# Substitutions in a minibinder against a nuclear transport factor 2 family protein

The target was a nuclear transport factor 2 family protein from Alphaproteobacteria, or possibly one domain of it.

Target sequence: MPSPSVLAAFVDLVHAGQFVEAYECFYAPSATVRENLEPPRVGLETLIAHERGVLARFKAVRGRAEAVLAAHDQVAINWVFEFDMGAGIVMTLEEMALQTWSGEKIVAERFYYDPAQMRPRGLEA

Starting binder sequence: SSLLEELAEFIKKVEKVIERKKKEVKKAKKDGDEDEAKELEKQVEDFKDALGRLKEFYRELAQ

The two are predicted to dock like this:
Amino acid sequence: MPSPSVLAAFVDLVHAGQFVEAYECFYAPSATVRENLEPPRVGLETLIAHERGVLARFKAVRGRAEAVLAAHDQVAINWVFEFDMGAGIVMTLEEMALQTWSGEKIVAERFYYDPAQMRPRGLEA
Amino acid sequence: SSLLEELAEFIKKVEKVIERKKKEVKKAKKDGDEDEAKELEKQVEDFKDALGRLKEFYRELAQ
Repeated sequence: MPSPSVLAAFVDLVHAGQFVEAYECFYAPSATVRENLEPPRVGLETLIAHERGVLARFKAVRGRAEAVLAAHDQVAINWVFEFDMGAGIVMTLEEMALQTWSGEKIVAERFYYDPAQMRPRGLEA
Repeated sequence: SSLLEELAEFIKKVEKVIERKKKEVKKAKKDGDEDEAKELEKQVEDFKDALGRLKEFYRELAQ
């Protein structure tokens, strides 16, 4: 079970846009991440490489935790992310993460979301 | 409409905004409004960059 301070430190890195550092600091080397029903990505190096690829597609990515719930070794987070394309064009994703922790490290994570949310907006008529 | 169709329509709208702003650059230069022309040219480049990212996203969704 992560301590409240460990969990707060993890969320703070995401709020600061330090997504790769969040992986480096808080995920186990064998950690898995799954999106919806897709096969999991396995291993920290794979997770970081994927994250760098995502970050490279946008001008900026911003994340905020709207709710954090923890019980035993599980943490549930309601995330809101903005994917900034530039020129005032943005896509928003609201998702739930369910994490399993072993001590102070995440060993498994699954994201739940509707992919149809990824619609660009911010263009005036 | 599917997400892919909506994205294609949005891309077309961005292309139209770029063409409109290019015409505005031409008019600003013709009118001698050099500061406005430079600002509009920067906006055109920002929209072109965003368009490139949108097209890459479209391509990935279409796979």

All structures and effects on binding described here were computed, not measured.

Round 1. F10->M + A50->M produced a large predicted loss against the starting design. In the binder's first helix, F10 had packed against target I89, P120, R121 and L123, while A50 in the second helix lay against target M85. The variant could not be placed reliably, so the loss could not be traced to either methionine.

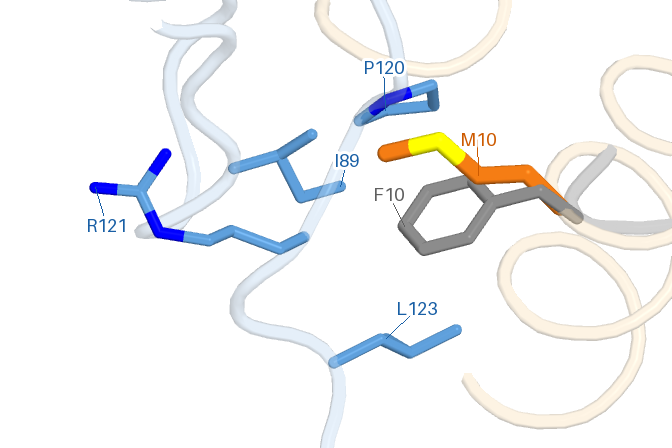
F10->M overlaid on the earlier pose near target I89, P120, R121 and L123, with the old side chain gray, the new one orange and target residues blue. Here and below, any dashes link polar atoms that lie close in one sampled model; some don't hold up in repeat predictions, and the text doesn't count them.

Round 2. F47->L + E56->D ranked better, and both substitutions were carried forward. In the second helix, F47 had touched target A87, I89 and L123, whereas leucine kept only A87. E56 had grazed target R57, and aspartate made no lasting contact. Fewer contacts did not explain the gain, and neither substitution was tested alone.

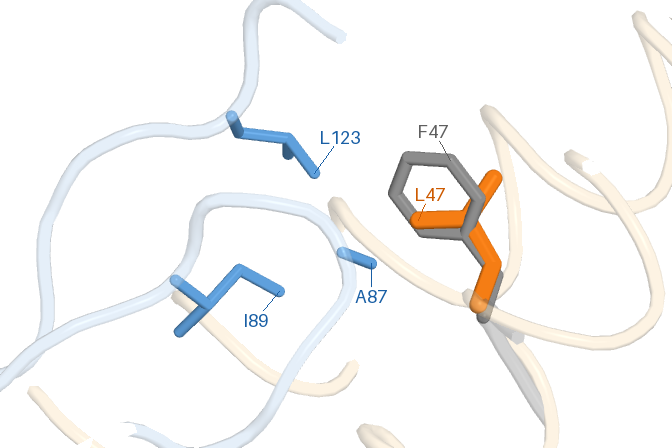
F47->L with target A87, I89 and L123.

Round 3. L47->F + L54->F was a much poorer predicted binder than the best design so far. L47 had rested on target A87, and L54, also in the second helix, on target M85, I89 and P120. No dependable pose emerged. Since the starting design accommodated F47, crowding at position 54 was the likelier cause.

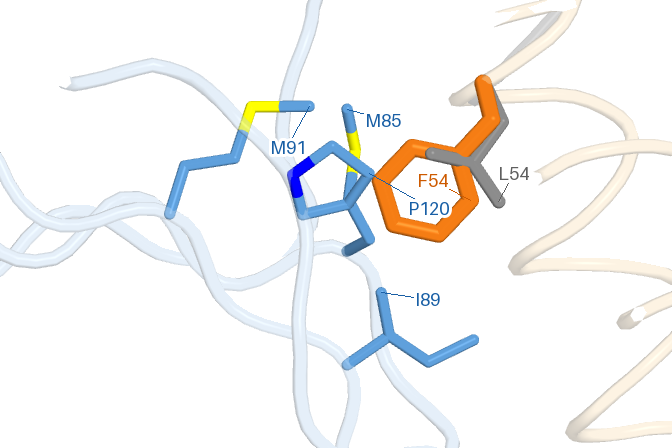
L54->F overlaid on the earlier pose, with target M85, I89, M91 and P120.

Round 4. E60->V was expected to enhance affinity and was retained. Near the end of the second helix, E60 had formed a salt bridge with target R57, which valine only brushed. Binder D56 now took over the bridge, suggesting that the arginine was better paired from one helical turn earlier.

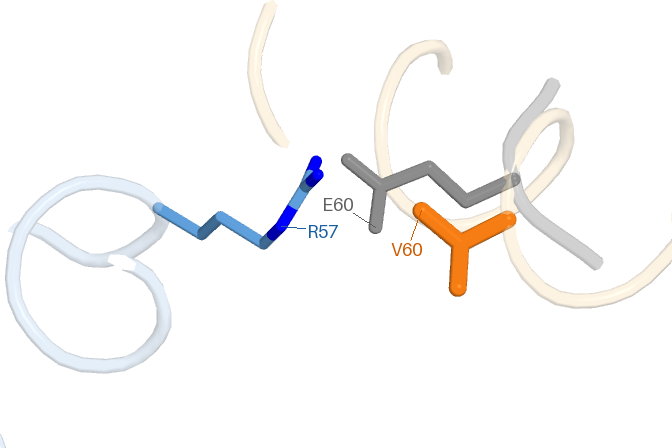
E60->V with target R57.

Round 5. L54->Y + F57->M was computed to be strongly unfavorable. L54 had contacted target M85, I89 and P120, and binder F57 had covered target M85, M91 and M118. The variant had no reliable pose. A bulky, polar-tipped ring at 54 or the loss of the ring at 57 could each have disturbed this hydrophobic patch.

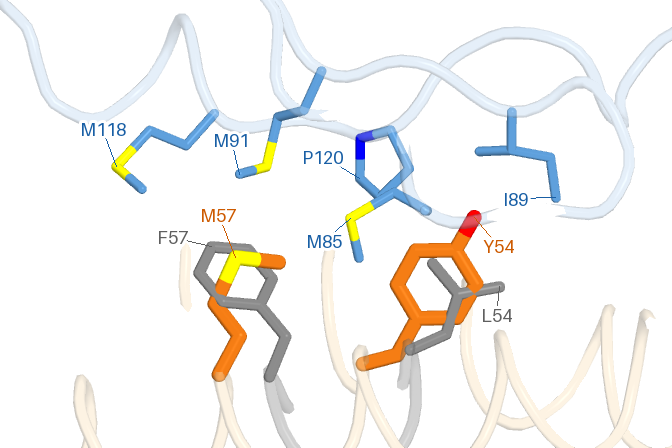
L54->Y + F57->M with target M85, I89, M91, M118 and P120.

Round 6. F10->I + D56->L ranked far worse than the best design so far. Isoleucine kept only target P120 from the surface that F10 had covered, and leucine lay against target R57 with no charge to form a salt bridge. Binder V17 also lost target L123, and binder D46 lost target A87. Either substitution could have contributed.

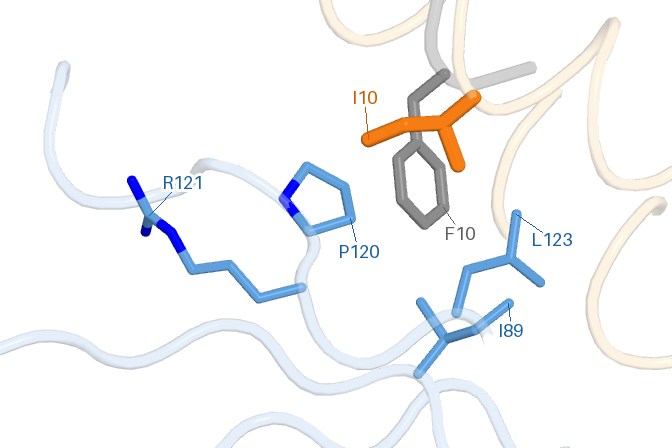
F10->I with target I89, P120, R121 and L123.

Round 7. F10->Y + L54->F was expected to reduce affinity sharply. Tyrosine kept target I89, P120 and L123 and hydrogen-bonded to the L123 backbone, but lost R121. F54 had the same partners as leucine. Elsewhere, binder L3 left target R119, F57 traded target M85 for F58, and V60 settled against target R57. The larger side chains may have unsettled the fit despite preserving most local contacts.

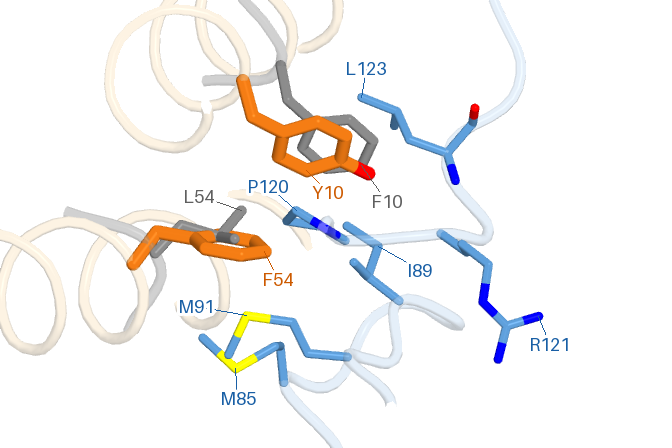
F10->Y + L54->F with target M85, I89, M91, P120, R121 and L123.

Round 8. F10->E gave a predicted loss. Glutamate touched only target P120, giving up I89, R121 and L123, and formed no salt bridge with the arginine. The contacts of binder V17 with target L123 and binder D46 with target A87 also disappeared. The broad phenyl ring probably helped to seat neighboring parts of the binder as well.

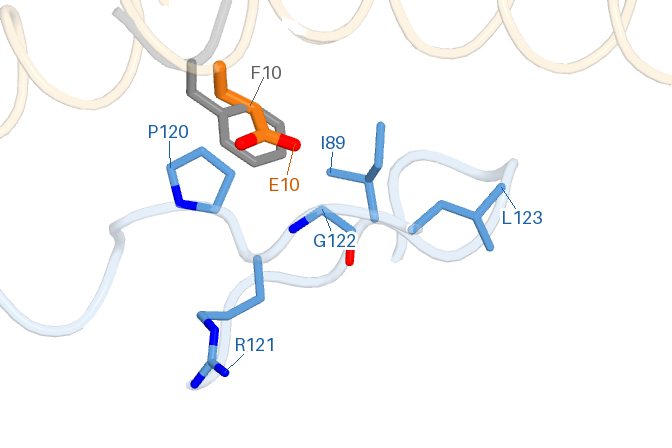
F10->E with target I89, P120, R121, G122 and L123.

Round 9. D56->Q was a poorer predicted binder. The neutral amide made only glancing contact with target R57, where aspartate had formed a salt bridge, and binder D46 came away from target A87. This suggested that the negative charge at 56 was useful once position 60 was valine.

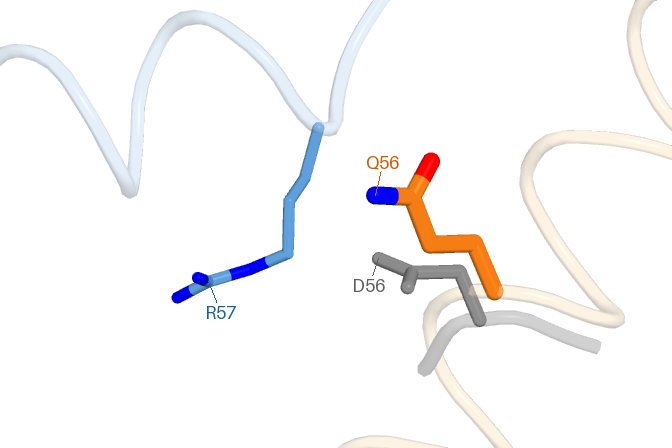
D56->Q with target R57.

Round 10. K13->P + R53->Y led to a large predicted loss. K13, in the first helix, had only skimmed target L123. R53, in the second, had lain against target R57, F58, K59 and M85 and hydrogen-bonded to the M85 backbone. No trustworthy pose remained. Proline may have broken the helix, and tyrosine may have failed to replace the arginine's reach and hydrogen bond.

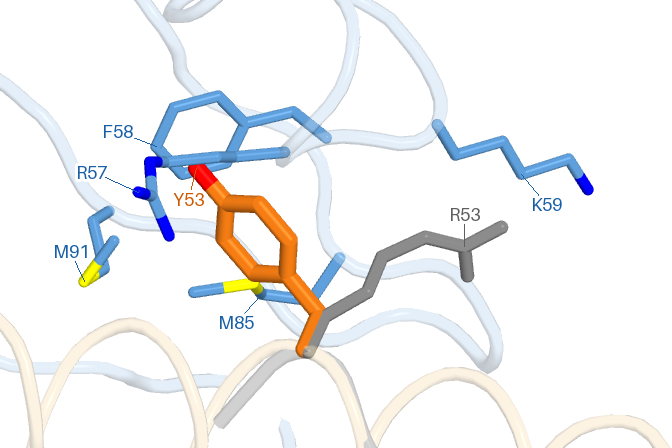
R53->Y overlaid on the earlier pose, with target R57, F58, K59, M85 and M91.

Round 11. A50->W was computed to be highly unfavorable. Alanine had sat directly against target M85, and with tryptophan the binder could not be positioned with confidence. The helix probably passed too close to the target for a large side chain, which would also fit the result with methionine in round 1.

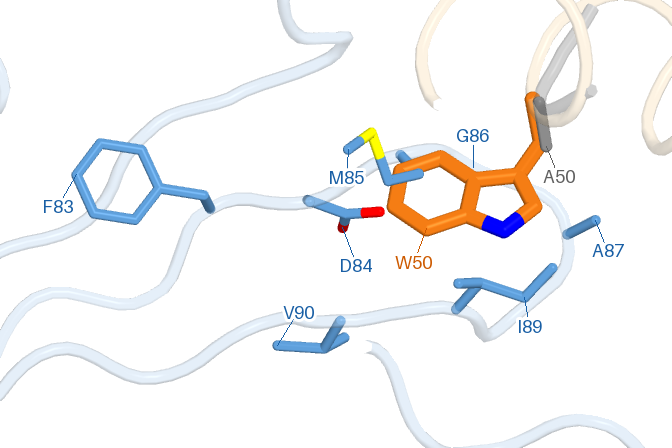
A50->W overlaid on the earlier pose, with target F83, D84, M85, G86, A87, I89 and V90.

Round 12. R20->K left predicted affinity essentially unchanged and was not adopted. From the first helix, R20 had hydrogen-bonded to the backbone of target A125, whereas lysine found no stable partner. This bond to the target's last residue apparently mattered little.

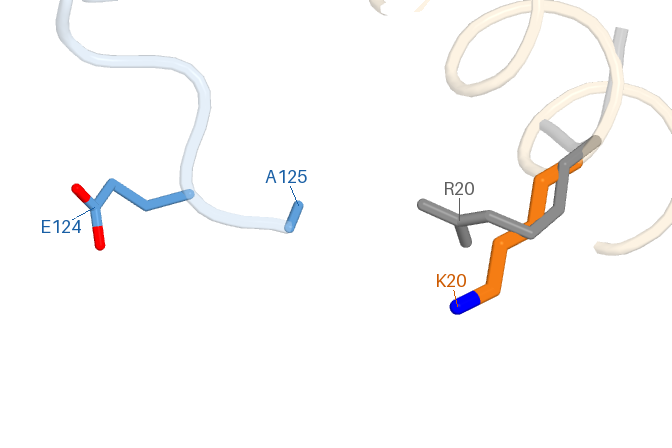
R20->K with target E124 and A125.

Round 13. F57->I ranked worse than the best design so far. Isoleucine stayed on target M85 and M91 and picked up F58, but did not reach M118. An aromatic ring, which packs well against methionine, seemed better able to span this patch than a short, branched side chain.

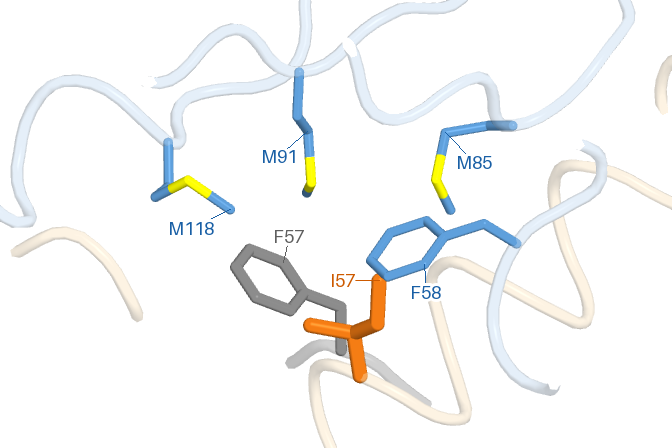
Binder F57->I with target F58, M85, M91 and M118.

Round 14. L7->V + V60->K was computed to be about neutral, and neither substitution was kept. In the first helix, valine loosened the contact that L7 had made with target P120. K60 lay more closely against target R57 than valine had, bringing like charges together. Both positions appeared tolerant, although opposing effects could have canceled.

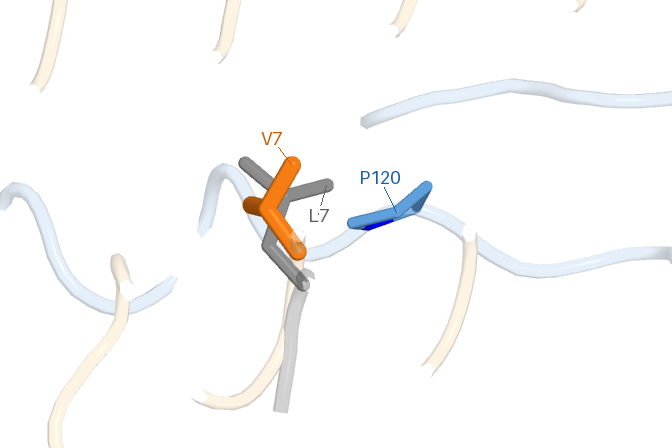
L7->V with target P120.

Round 15. L54->E was expected to reduce affinity greatly. Glutamate kept target M85 and formed a salt bridge with target R57, but lost I89 and P120, and the binder shifted. Binder L3, L7 and F10 lost target R119, P120 and R121, respectively, while F10 gained M85 and binder R20 and K21 paired with target E124. The new salt bridges apparently could not compensate for a charge at a hydrophobic position.

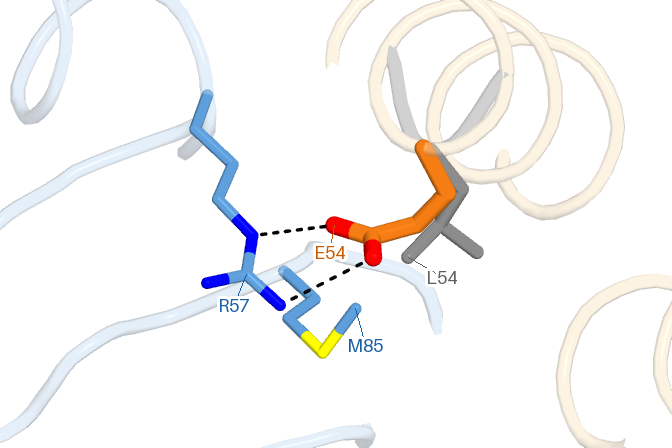
L54->E with target R57 and M85, the old binder overlaid on the new pose.

Round 16. K13->E yielded a predicted gain and joined the best design so far. Like lysine, glutamate made only marginal contact with target L123, so the contacts did not account for the result. A better charge balance within the binder, or with the arginines of the nearby target loop, was possible.

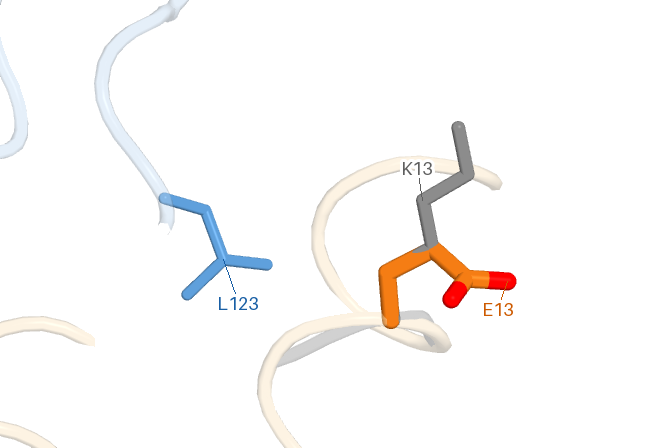
K13->E with target L123.

Round 17. E36->L ranked about the same and was not taken further. Neither side chain at this second-helix position made steady contact with the target, so the added hydrophobic surface presumably had nothing to bind.

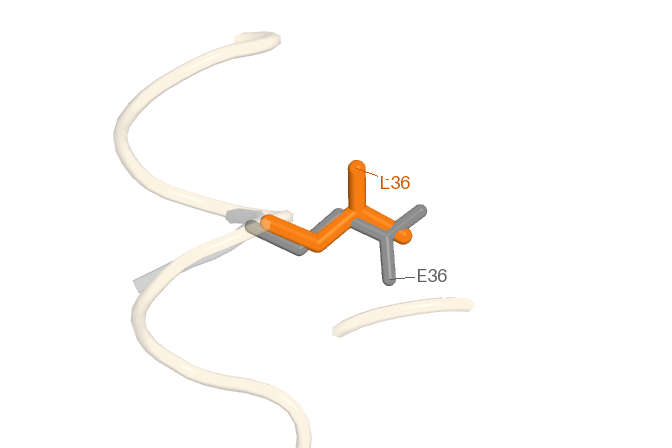
E36->L, with no target residue close enough to be drawn.

Round 18. L54->S was computed to be unfavorable. Serine lost target I89 and P120 and scarcely reached M85. Binder F10 lost target R121 and binder F57 lost M85, while V17 and R20 engaged target E124 and R20 released the A125 backbone. A small, polar side chain probably left the hydrophobic center underfilled.

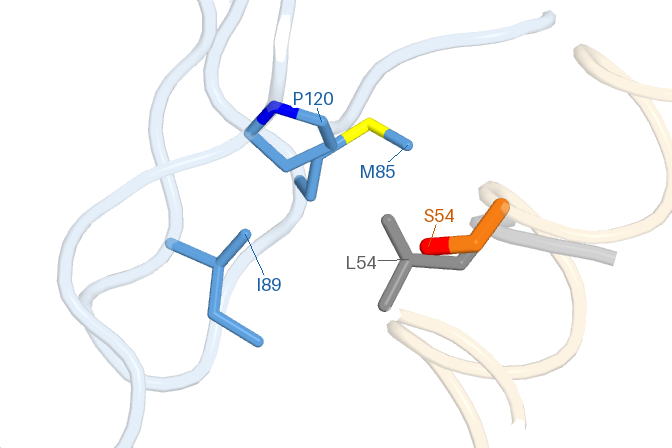
L54->S with target M85, I89 and P120.

Round 19. F10->L was a far poorer predicted binder. Leucine kept target P120 and L123 but not I89 or R121, and binder R20 lost its hydrogen bond to target A125. Hydrophobicity alone thus seemed insufficient without the ring's size and shape. The contacts did not explain why leucine fared worse than glutamate had in round 8.

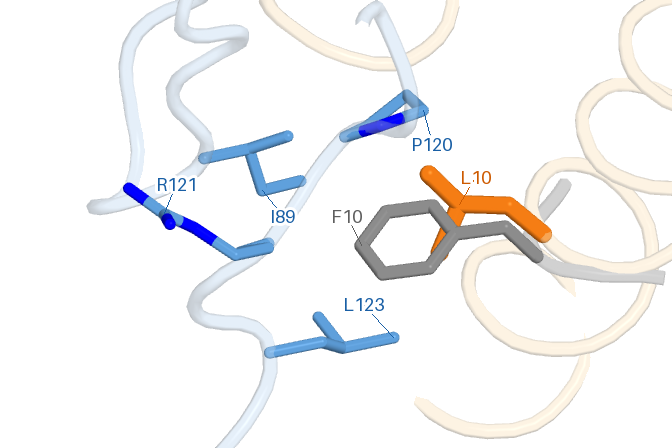
F10->L with target I89, P120, R121 and L123.

The best design overall came from round 16 and carried K13->E + F47->L + E56->D + E60->V. It ranked far better than the starting design, and its interface was predicted with confidence.

Final binder sequence: SSLLEELAEFIKEVEKVIERKKKEVKKAKKDGDEDEAKELEKQVEDLKDALGRLKDFYRVLAQ

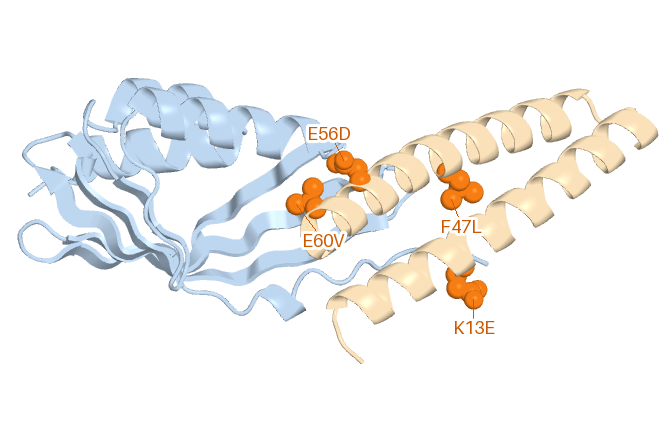
The final complex, with the target pale blue, the binder pale orange and the side chains that differ from the start as orange spheres.

The predictions favored a closely fitted hydrophobic center, with binder F10 across target I89, P120, R121 and L123, binder L54 on target M85, I89 and P120, and binder F57 over target M85, M91 and M118. Every variant that altered one of these positions ranked worse. They also favored a small residue at binder position 50, against target M85 and G86. Binder R53, with its hydrogen bond to the M85 backbone, appeared worth keeping, although it was never changed alone.

At the edges, the predictions favored aspartate at binder position 56 to pair with target R57, valine over glutamate at 60, and glutamate over lysine at 13. Leucine at 47 was favorable when introduced with D56, and positions 20 and 36 tolerated the substitutions tried. The changes to avoid were loss of the ring at 10 or 57, polar or charged residues at 54, bulk at 50 and, on less direct evidence, aromatic residues at 54 and proline within the first helix.